Swapping residues in a nanobody against a Streptomycetaceae oxidoreductase

The target is an oxidoreductase from Streptomycetaceae, possibly a single domain of it: MDHVACRGGENFLKVWSHSGGRDSVDCYANRGRTNFGGWWVDRISTGNNDLIYYDENGDSVKIERWHDITFPNRPPKVSTIEIL

The starting nanobody, numbered sequentially along its chain, is: QVQLVESGGGSVQAGGSLRLSCAASGKTSSIKSVGWFRQAPGKEREGVAALLIKYGLTYYADSVKGRFTVSLDNAKNTVYLQMNSLKPEDTALYYCAAGIKGNTITRYEKSFDYWGQGTQVTVSA

Modelled complex:
Amino acid sequence: MDHVACRGGENFLKVWSHSGGRDSVDCYANRGRTNFGGWWVDRISTGNNDLIYYDENGDSVKIERWHDITFPNRPPKVSTIEIL
Amino acid sequence: QVQLVESGGGSVQAGGSLRLSCAASGKTSSIKSVGWFRQAPGKEREGVAALLIKYGLTYYADSVKGRFTVSLDNAKNTVYLQMNSLKPEDTALYYCAAGIKGNTITRYEKSFDYWGQGTQVTVSA
């Protein structure tokens, strides 16, 4: 799983998050799993990737490719992300 | 072991509203997600909305975003699709579908295990 520059296209997994008053947008490519550090996730665009994310409690959600999801009320605090 | 029945379809003029219902029965506690699909004549069936029940997460296709809203009534085991600002292009047979295999947000049919019979929505110009 590669952390890549976001300016390259819509195919990447794109994650909007925040922590401590800071905002971040991160893009990823290729199968794999990585620590996400427990940031609050506001939006996910999966691009050409099937995603599983894990919250701090170990609960998981799968978001299949070509979805753009905004979290309406309580953003999950995400510990780990995985491209399948 | 899950049965789904759609209702609320009908005819309406463009700009109008309809609310579809998807009543679930059987082993309803196993349902983790609900999707709404539609099929217009001569077209493939497409996902228009989905709800992941545990987290209240929703998905909407770009063509209906801002006009359609999915909601859940837990007491009645019923999911609703509120359709506002209807257009002739929304004319289709609308299906609800239920997924029982994990917490998944998807517009893809293969991830849903149980299907209703469909309810017709017709929007005239």

All structures and binding outcomes here are predictions, with no measured affinities behind them.

The first design combines K54F in the nanobody's CDR2 with R107I in CDR3, and predicted affinity decreases. In the starting sequence, K54 forms a salt bridge with target D59, while R107 lies against target W66 and H67 and hydrogen-bonds to H67 through its backbone. Phenylalanine cannot supply the charge and isoleucine lacks arginine's reach, so either could be responsible. The variant has no reliable pose, and the start remains the incumbent.

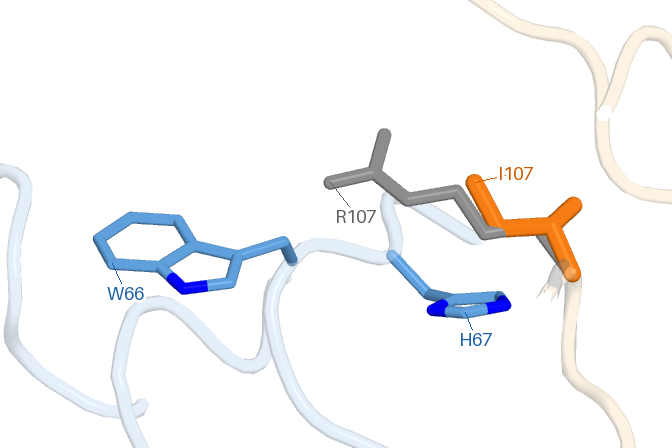
R107I beside target W66 and H67, with the old side chain gray, the new one orange and target residues blue. Only one of the repeated predictions is pictured each time, with dashes for its possible hydrogen bonds; the text goes by what most predictions agree on, which may be fewer bonds.

With G56Y in CDR2 and T104V in CDR3, computed binding is about level. Neither residue at 56 touches the target consistently. Valine, nearly the same shape as threonine, rests on target K62 just as T104 does, which suggests the hydroxyl is dispensable. Binder Y55 gains a hydrogen bond to target D55, but neither swap is kept.

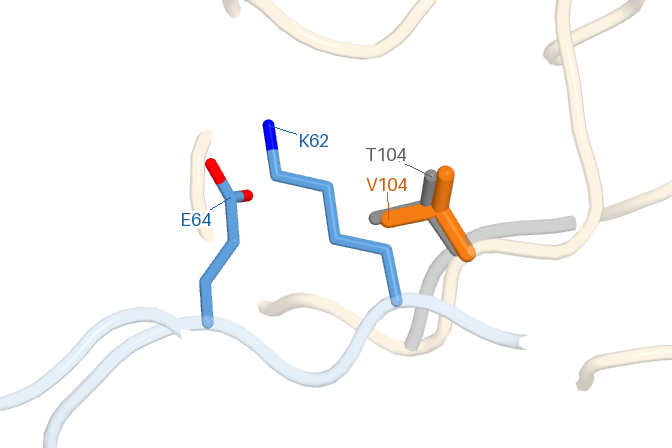
T104V with target K62 and E64.

Y55N in CDR2 leaves predicted affinity essentially unchanged. The tyrosine leans on target V61, whereas the smaller asparagine only grazes target Y53 and V61. Binder N103 also loses its packing on V61, while binder K54 gains some against target D59, perhaps in compensation. The incumbent stays.

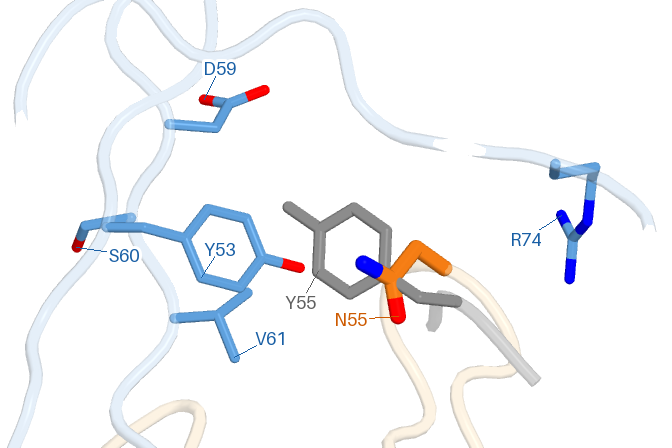
Y55N among target Y53, D59, S60, V61 and R74.

Pairing T104L with R107Y has a negative predicted effect. Leucine moves the branch point further out in the side chain that meets target K62, and tyrosine puts a rigid ring where flexible arginine covers target W66 and H67. With no dependable placement to inspect, the two effects cannot be separated, and both swaps are dropped.

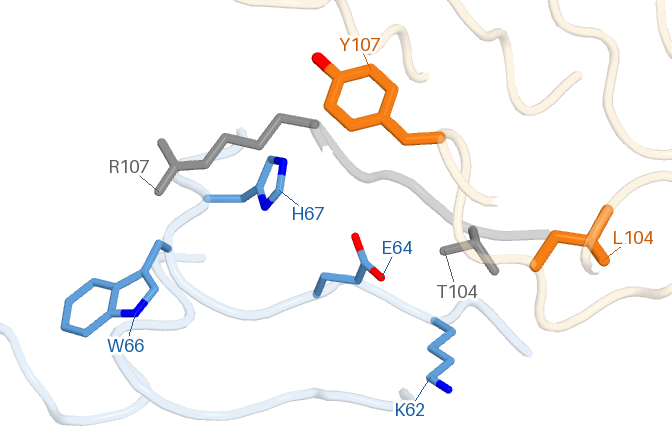
T104L and R107Y with target K62, E64, W66 and H67.

For T104S with I105Y, the modelled interaction gets weaker. The backbone of CDR3 residue I105 hydrogen-bonds to the backbones of target K62 and E64, and its side chain sits on target I69. A tyrosine may be too large there, while serine at 104 offers target K62 less surface. The docking becomes uncertain, and the pair is discarded.

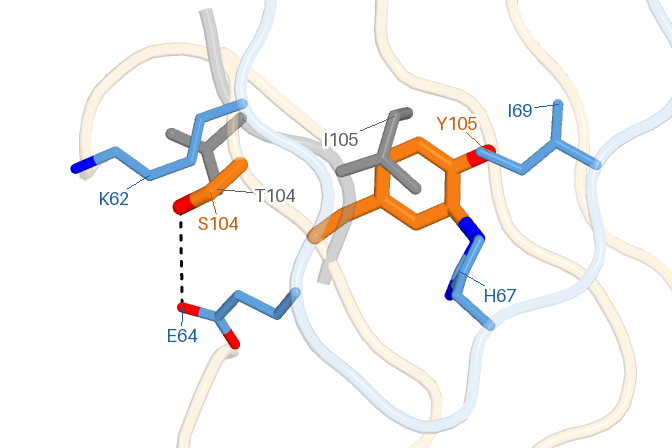
I105Y and T104S near target K62, E64, H67 and I69.

T104G alone makes computed binding go down. Glycine removes the side chain that touches target K62, and it probably loosens the stretch where binder N103 and I105 pair with the target's backbone. No convincing complex emerges, so threonine stays.

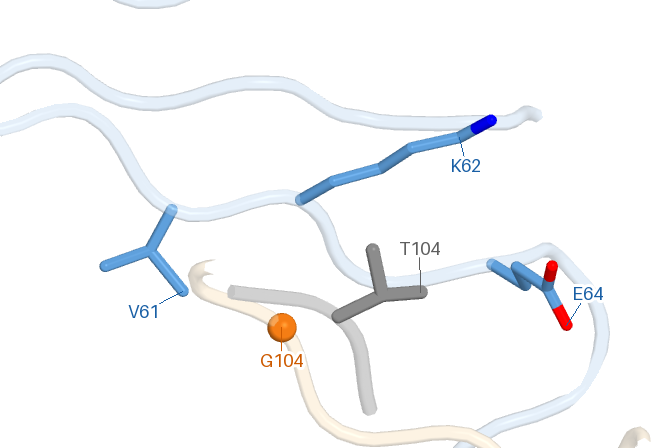
T104G alongside target V61, K62 and E64.

The predicted effect of T104D is negative. An aspartate next to target K62 might look like a ready salt bridge, but the threonine's contact is packing, and target E64 is close enough that it could repel an acid. Aspartate also favors extended backbones less than threonine does. These are inferences, since the pose is unresolved, and the swap is not kept.

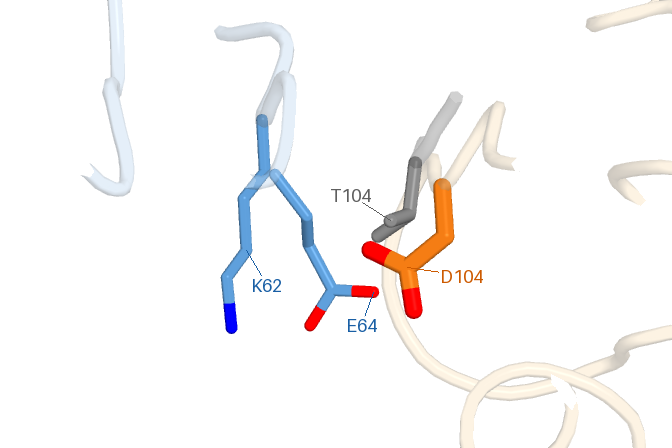
T104D laid onto the earlier design's pose, with target K62 and E64.

Under T58V in CDR2 plus T106P in CDR3, predicted affinity decreases. T58 only brushes target I69, whereas T106 both packs against and hydrogen-bonds to target E64. Proline cannot donate a hydrogen bond and restricts the backbone, making it the likelier cause, though it is not tested alone. The variant lacks a trustworthy pose and is set aside.

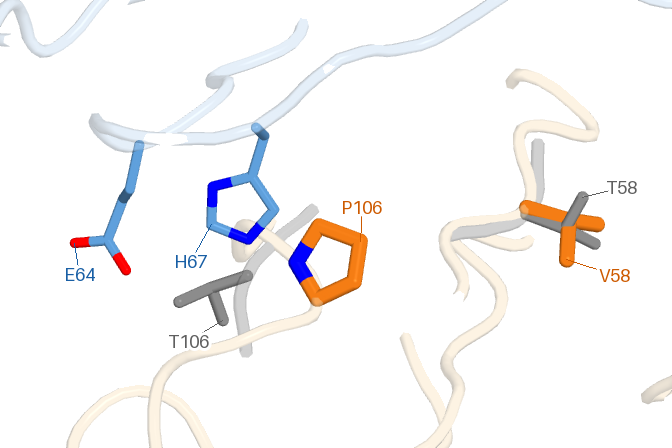
T106P and T58V laid onto the earlier design's pose, near target E64 and H67.

Two CDR2 swaps, K54M and Y59H, together make the modelled interaction weaker. Methionine keeps much of lysine's length but cannot form the salt bridge to target D59. Histidine offers a smaller, more polar ring where binder Y59 covers target H67 and I69. Either could explain why the binding mode is no longer clear, and the incumbent holds.

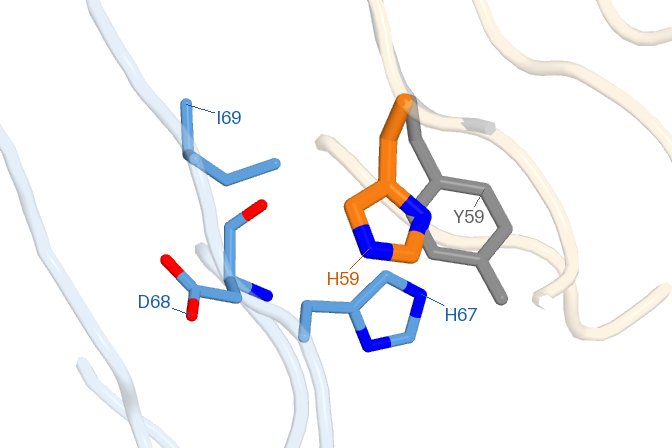
Y59H with target H67, D68 and I69.

Computed binding goes down with T104W. Tryptophan has far more surface to offer target K62 than threonine does, yet the nanobody finds no settled position. Bulk alone evidently does not suit this spot, and the swap is dropped.

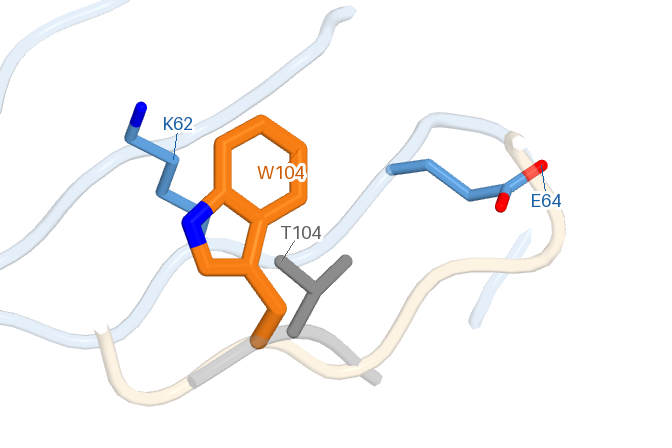
T104W next to target K62 and E64.

I105N lowers predicted affinity. Asparagine could in principle make the same backbone bonds to target K62 and E64, but it replaces a hydrophobic contact on target I69 with a polar amide. The pose turns unreliable from this one swap, suggesting that the isoleucine side chain helps hold the pairing in place. I105 stays.

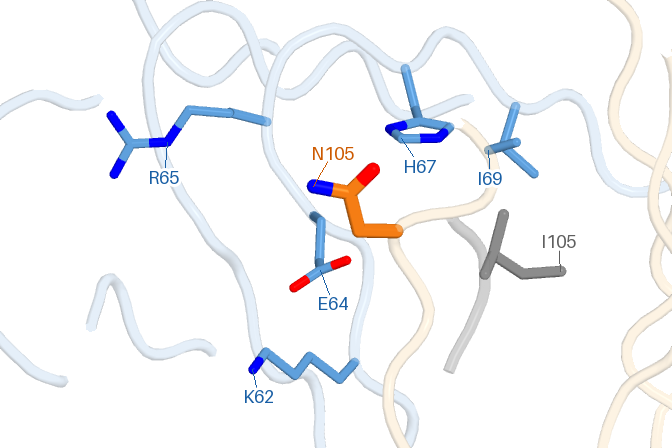
I105N laid onto the earlier design's pose, among target K62, E64, R65, H67 and I69.

Combining Y59A and T106I gives a negative predicted effect. Alanine removes the ring that lies on target H67 and I69, and isoleucine removes the hydroxyl available to target E64. Both are plausible losses, but there is no credible complex in which to weigh them. The start is still the incumbent.

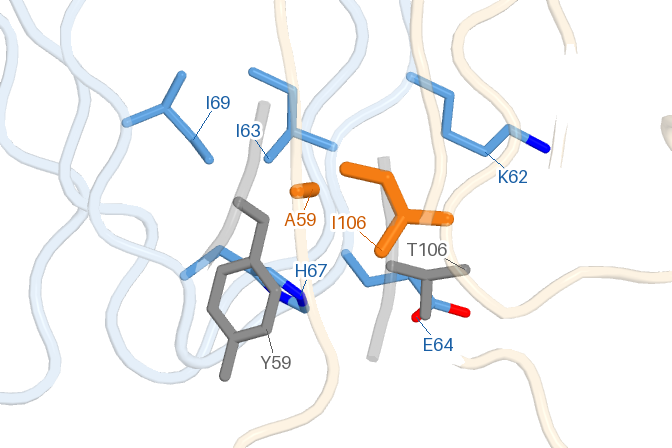
T106I and Y59A with target K62, I63, E64, H67 and I69.

With L57I in CDR2, predicted affinity increases. Both isomers pack against target F71, and the only other difference is that binder N103 loses its packing on target V61, so the contacts do not explain the gain. Isoleucine may simply fit the ring or steady the local backbone better. This design becomes the incumbent.

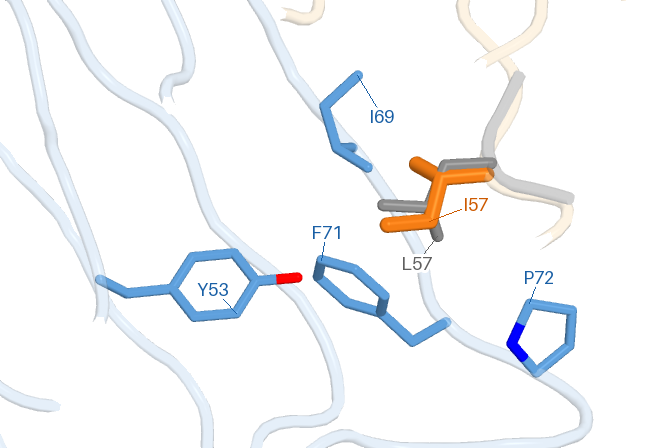
L57I near target Y53, I69, F71 and P72.

On that background, T104S with I105L makes the modelled interaction much weaker. In the incumbent, T104 touches target K62 and E64, and I105 touches target I63 and I69. The swaps look conservative, but each removes a beta-branched side chain, the kind that forks next to the backbone and favors a strand shape. That may be why no firm pose remains. Neither is carried forward.

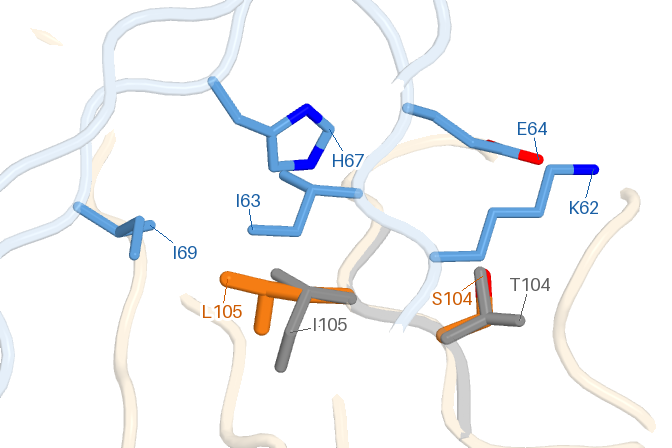
I105L and T104S with target K62, I63, E64, H67 and I69.

N103L and T106N, both in CDR3, send computed binding sharply down. N103 makes a backbone hydrogen bond with target K62, which leucine could also make unless it alters the loop's shape. Asparagine at 106 is still polar but may not reproduce threonine's fit against target E64. The placement is too doubtful to tell which matters, and the incumbent stands.

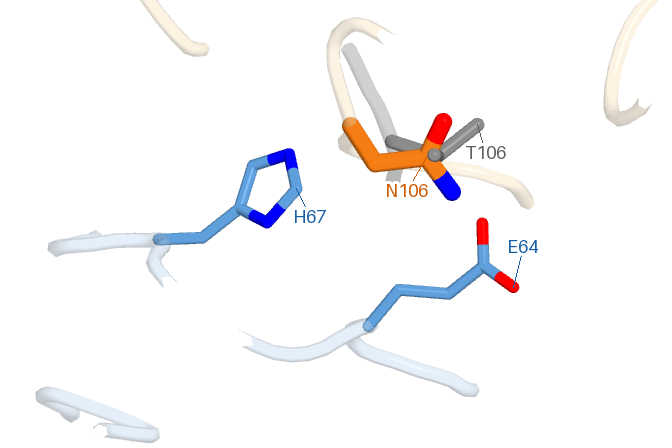
T106N laid onto the earlier design's pose, beside target E64 and H67.

For Y55W together with R107T, the predicted effect is strongly positive. Tryptophan spans target D59 and V61, where tyrosine packs only on V61. Threonine gives up arginine's packing on target W66 and H67 and its hydrogen bond to the W66 backbone, but keeps the backbone bond to H67 and adds a second hydrogen bond to that residue. Binder Y59 also picks up target D68, and binder I105 picks up target V61. The broader ring and the short polar side chain could both contribute, and neither is tested alone. Both enter the new incumbent.

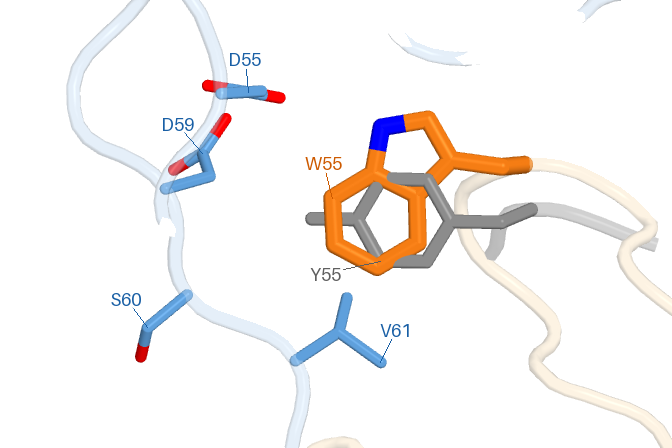
Y55W with target D55, D59, S60 and V61.

Adding T104I makes the modelled interaction stronger. Isoleucine packs on the same target residues as threonine, K62 and E64, probably giving their aliphatic stems more nonpolar surface while keeping the beta branch. That reading fits the other designs, although they have different backgrounds: valine is tolerated, glycine, aspartate and tryptophan each lower computed binding, and serine and leucine appear only in pairs that lower it. This is now the incumbent.

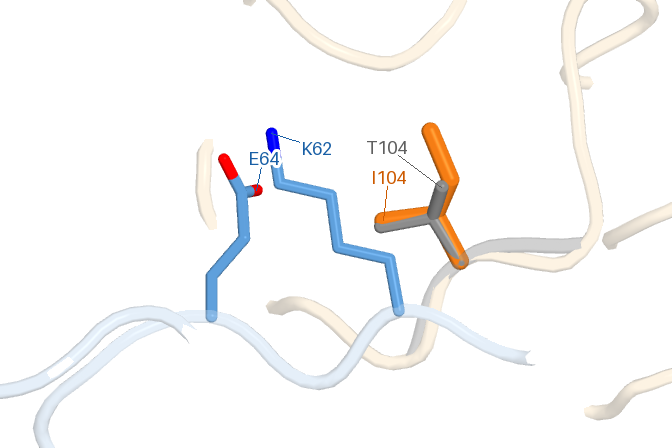
T104I with target K62 and E64.

With L52M and Y59W in CDR2, predicted affinity decreases steeply. Methionine still meets target V61 as leucine does, and tryptophan retains tyrosine's contacts with target H67 and I69 but loses D68. Binder W55, N103 and I105 all come off target V61, while only binder I57 gains it. One or both swaps apparently disturb the packing around that valine, and both are dropped.

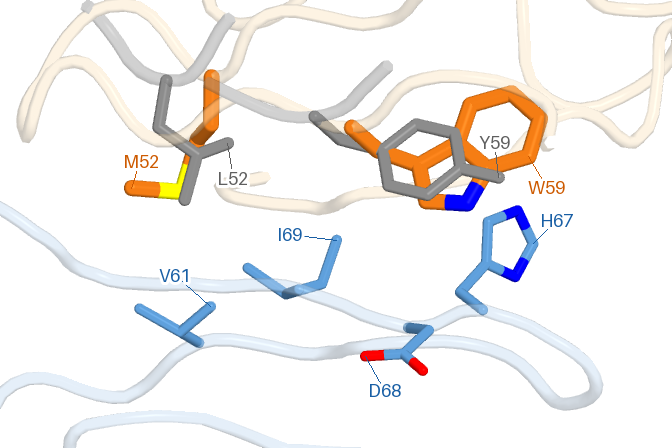
Y59W and L52M near target V61, H67, D68 and I69.

The best design overall carries Y55W, L57I, T104I and R107T, with a confidently modelled interface and far higher predicted affinity than the start: QVQLVESGGGSVQAGGSLRLSCAASGKTSSIKSVGWFRQAPGKEREGVAALLIKWGITYYADSVKGRFTVSLDNAKNTVYLQMNSLKPEDTALYYCAAGIKGNIITTYEKSFDYWGQGTQVTVSA

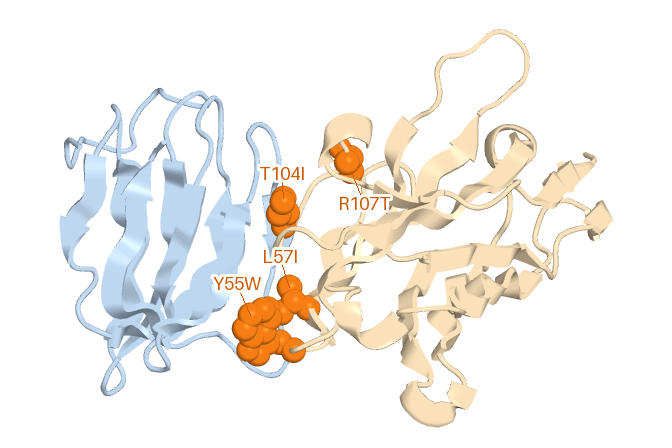
The whole final complex, with the target pale blue, the binder pale orange and side chains that differ from the start as orange spheres.

The predictions favor a binder whose CDR3 lies along the target's K62 to E64 stretch, paired backbone to backbone through binder residues 103 and 105. Position 104 does best with a beta-branched, nonpolar side chain, and 105 with isoleucine packed on target V61, I63 and I69. Target E64 takes hydrogen bonds from binder T106 and S111, target H67 is well served by threonine at 107, and binder Y108 covers target E64, R65 and H67. In CDR2, the favored arrangement has L52 and W55 on target V61, K54 paired with target D59, I57 on target F71, and Y59 across target H67, D68 and I69.

The predictions argue against glycine, aspartate or tryptophan at binder position 104 and asparagine at 105. Replacing binder K54, Y59 or T106, or pulling side chains away from target V61, also looks risky, though the evidence for each comes only from paired swaps.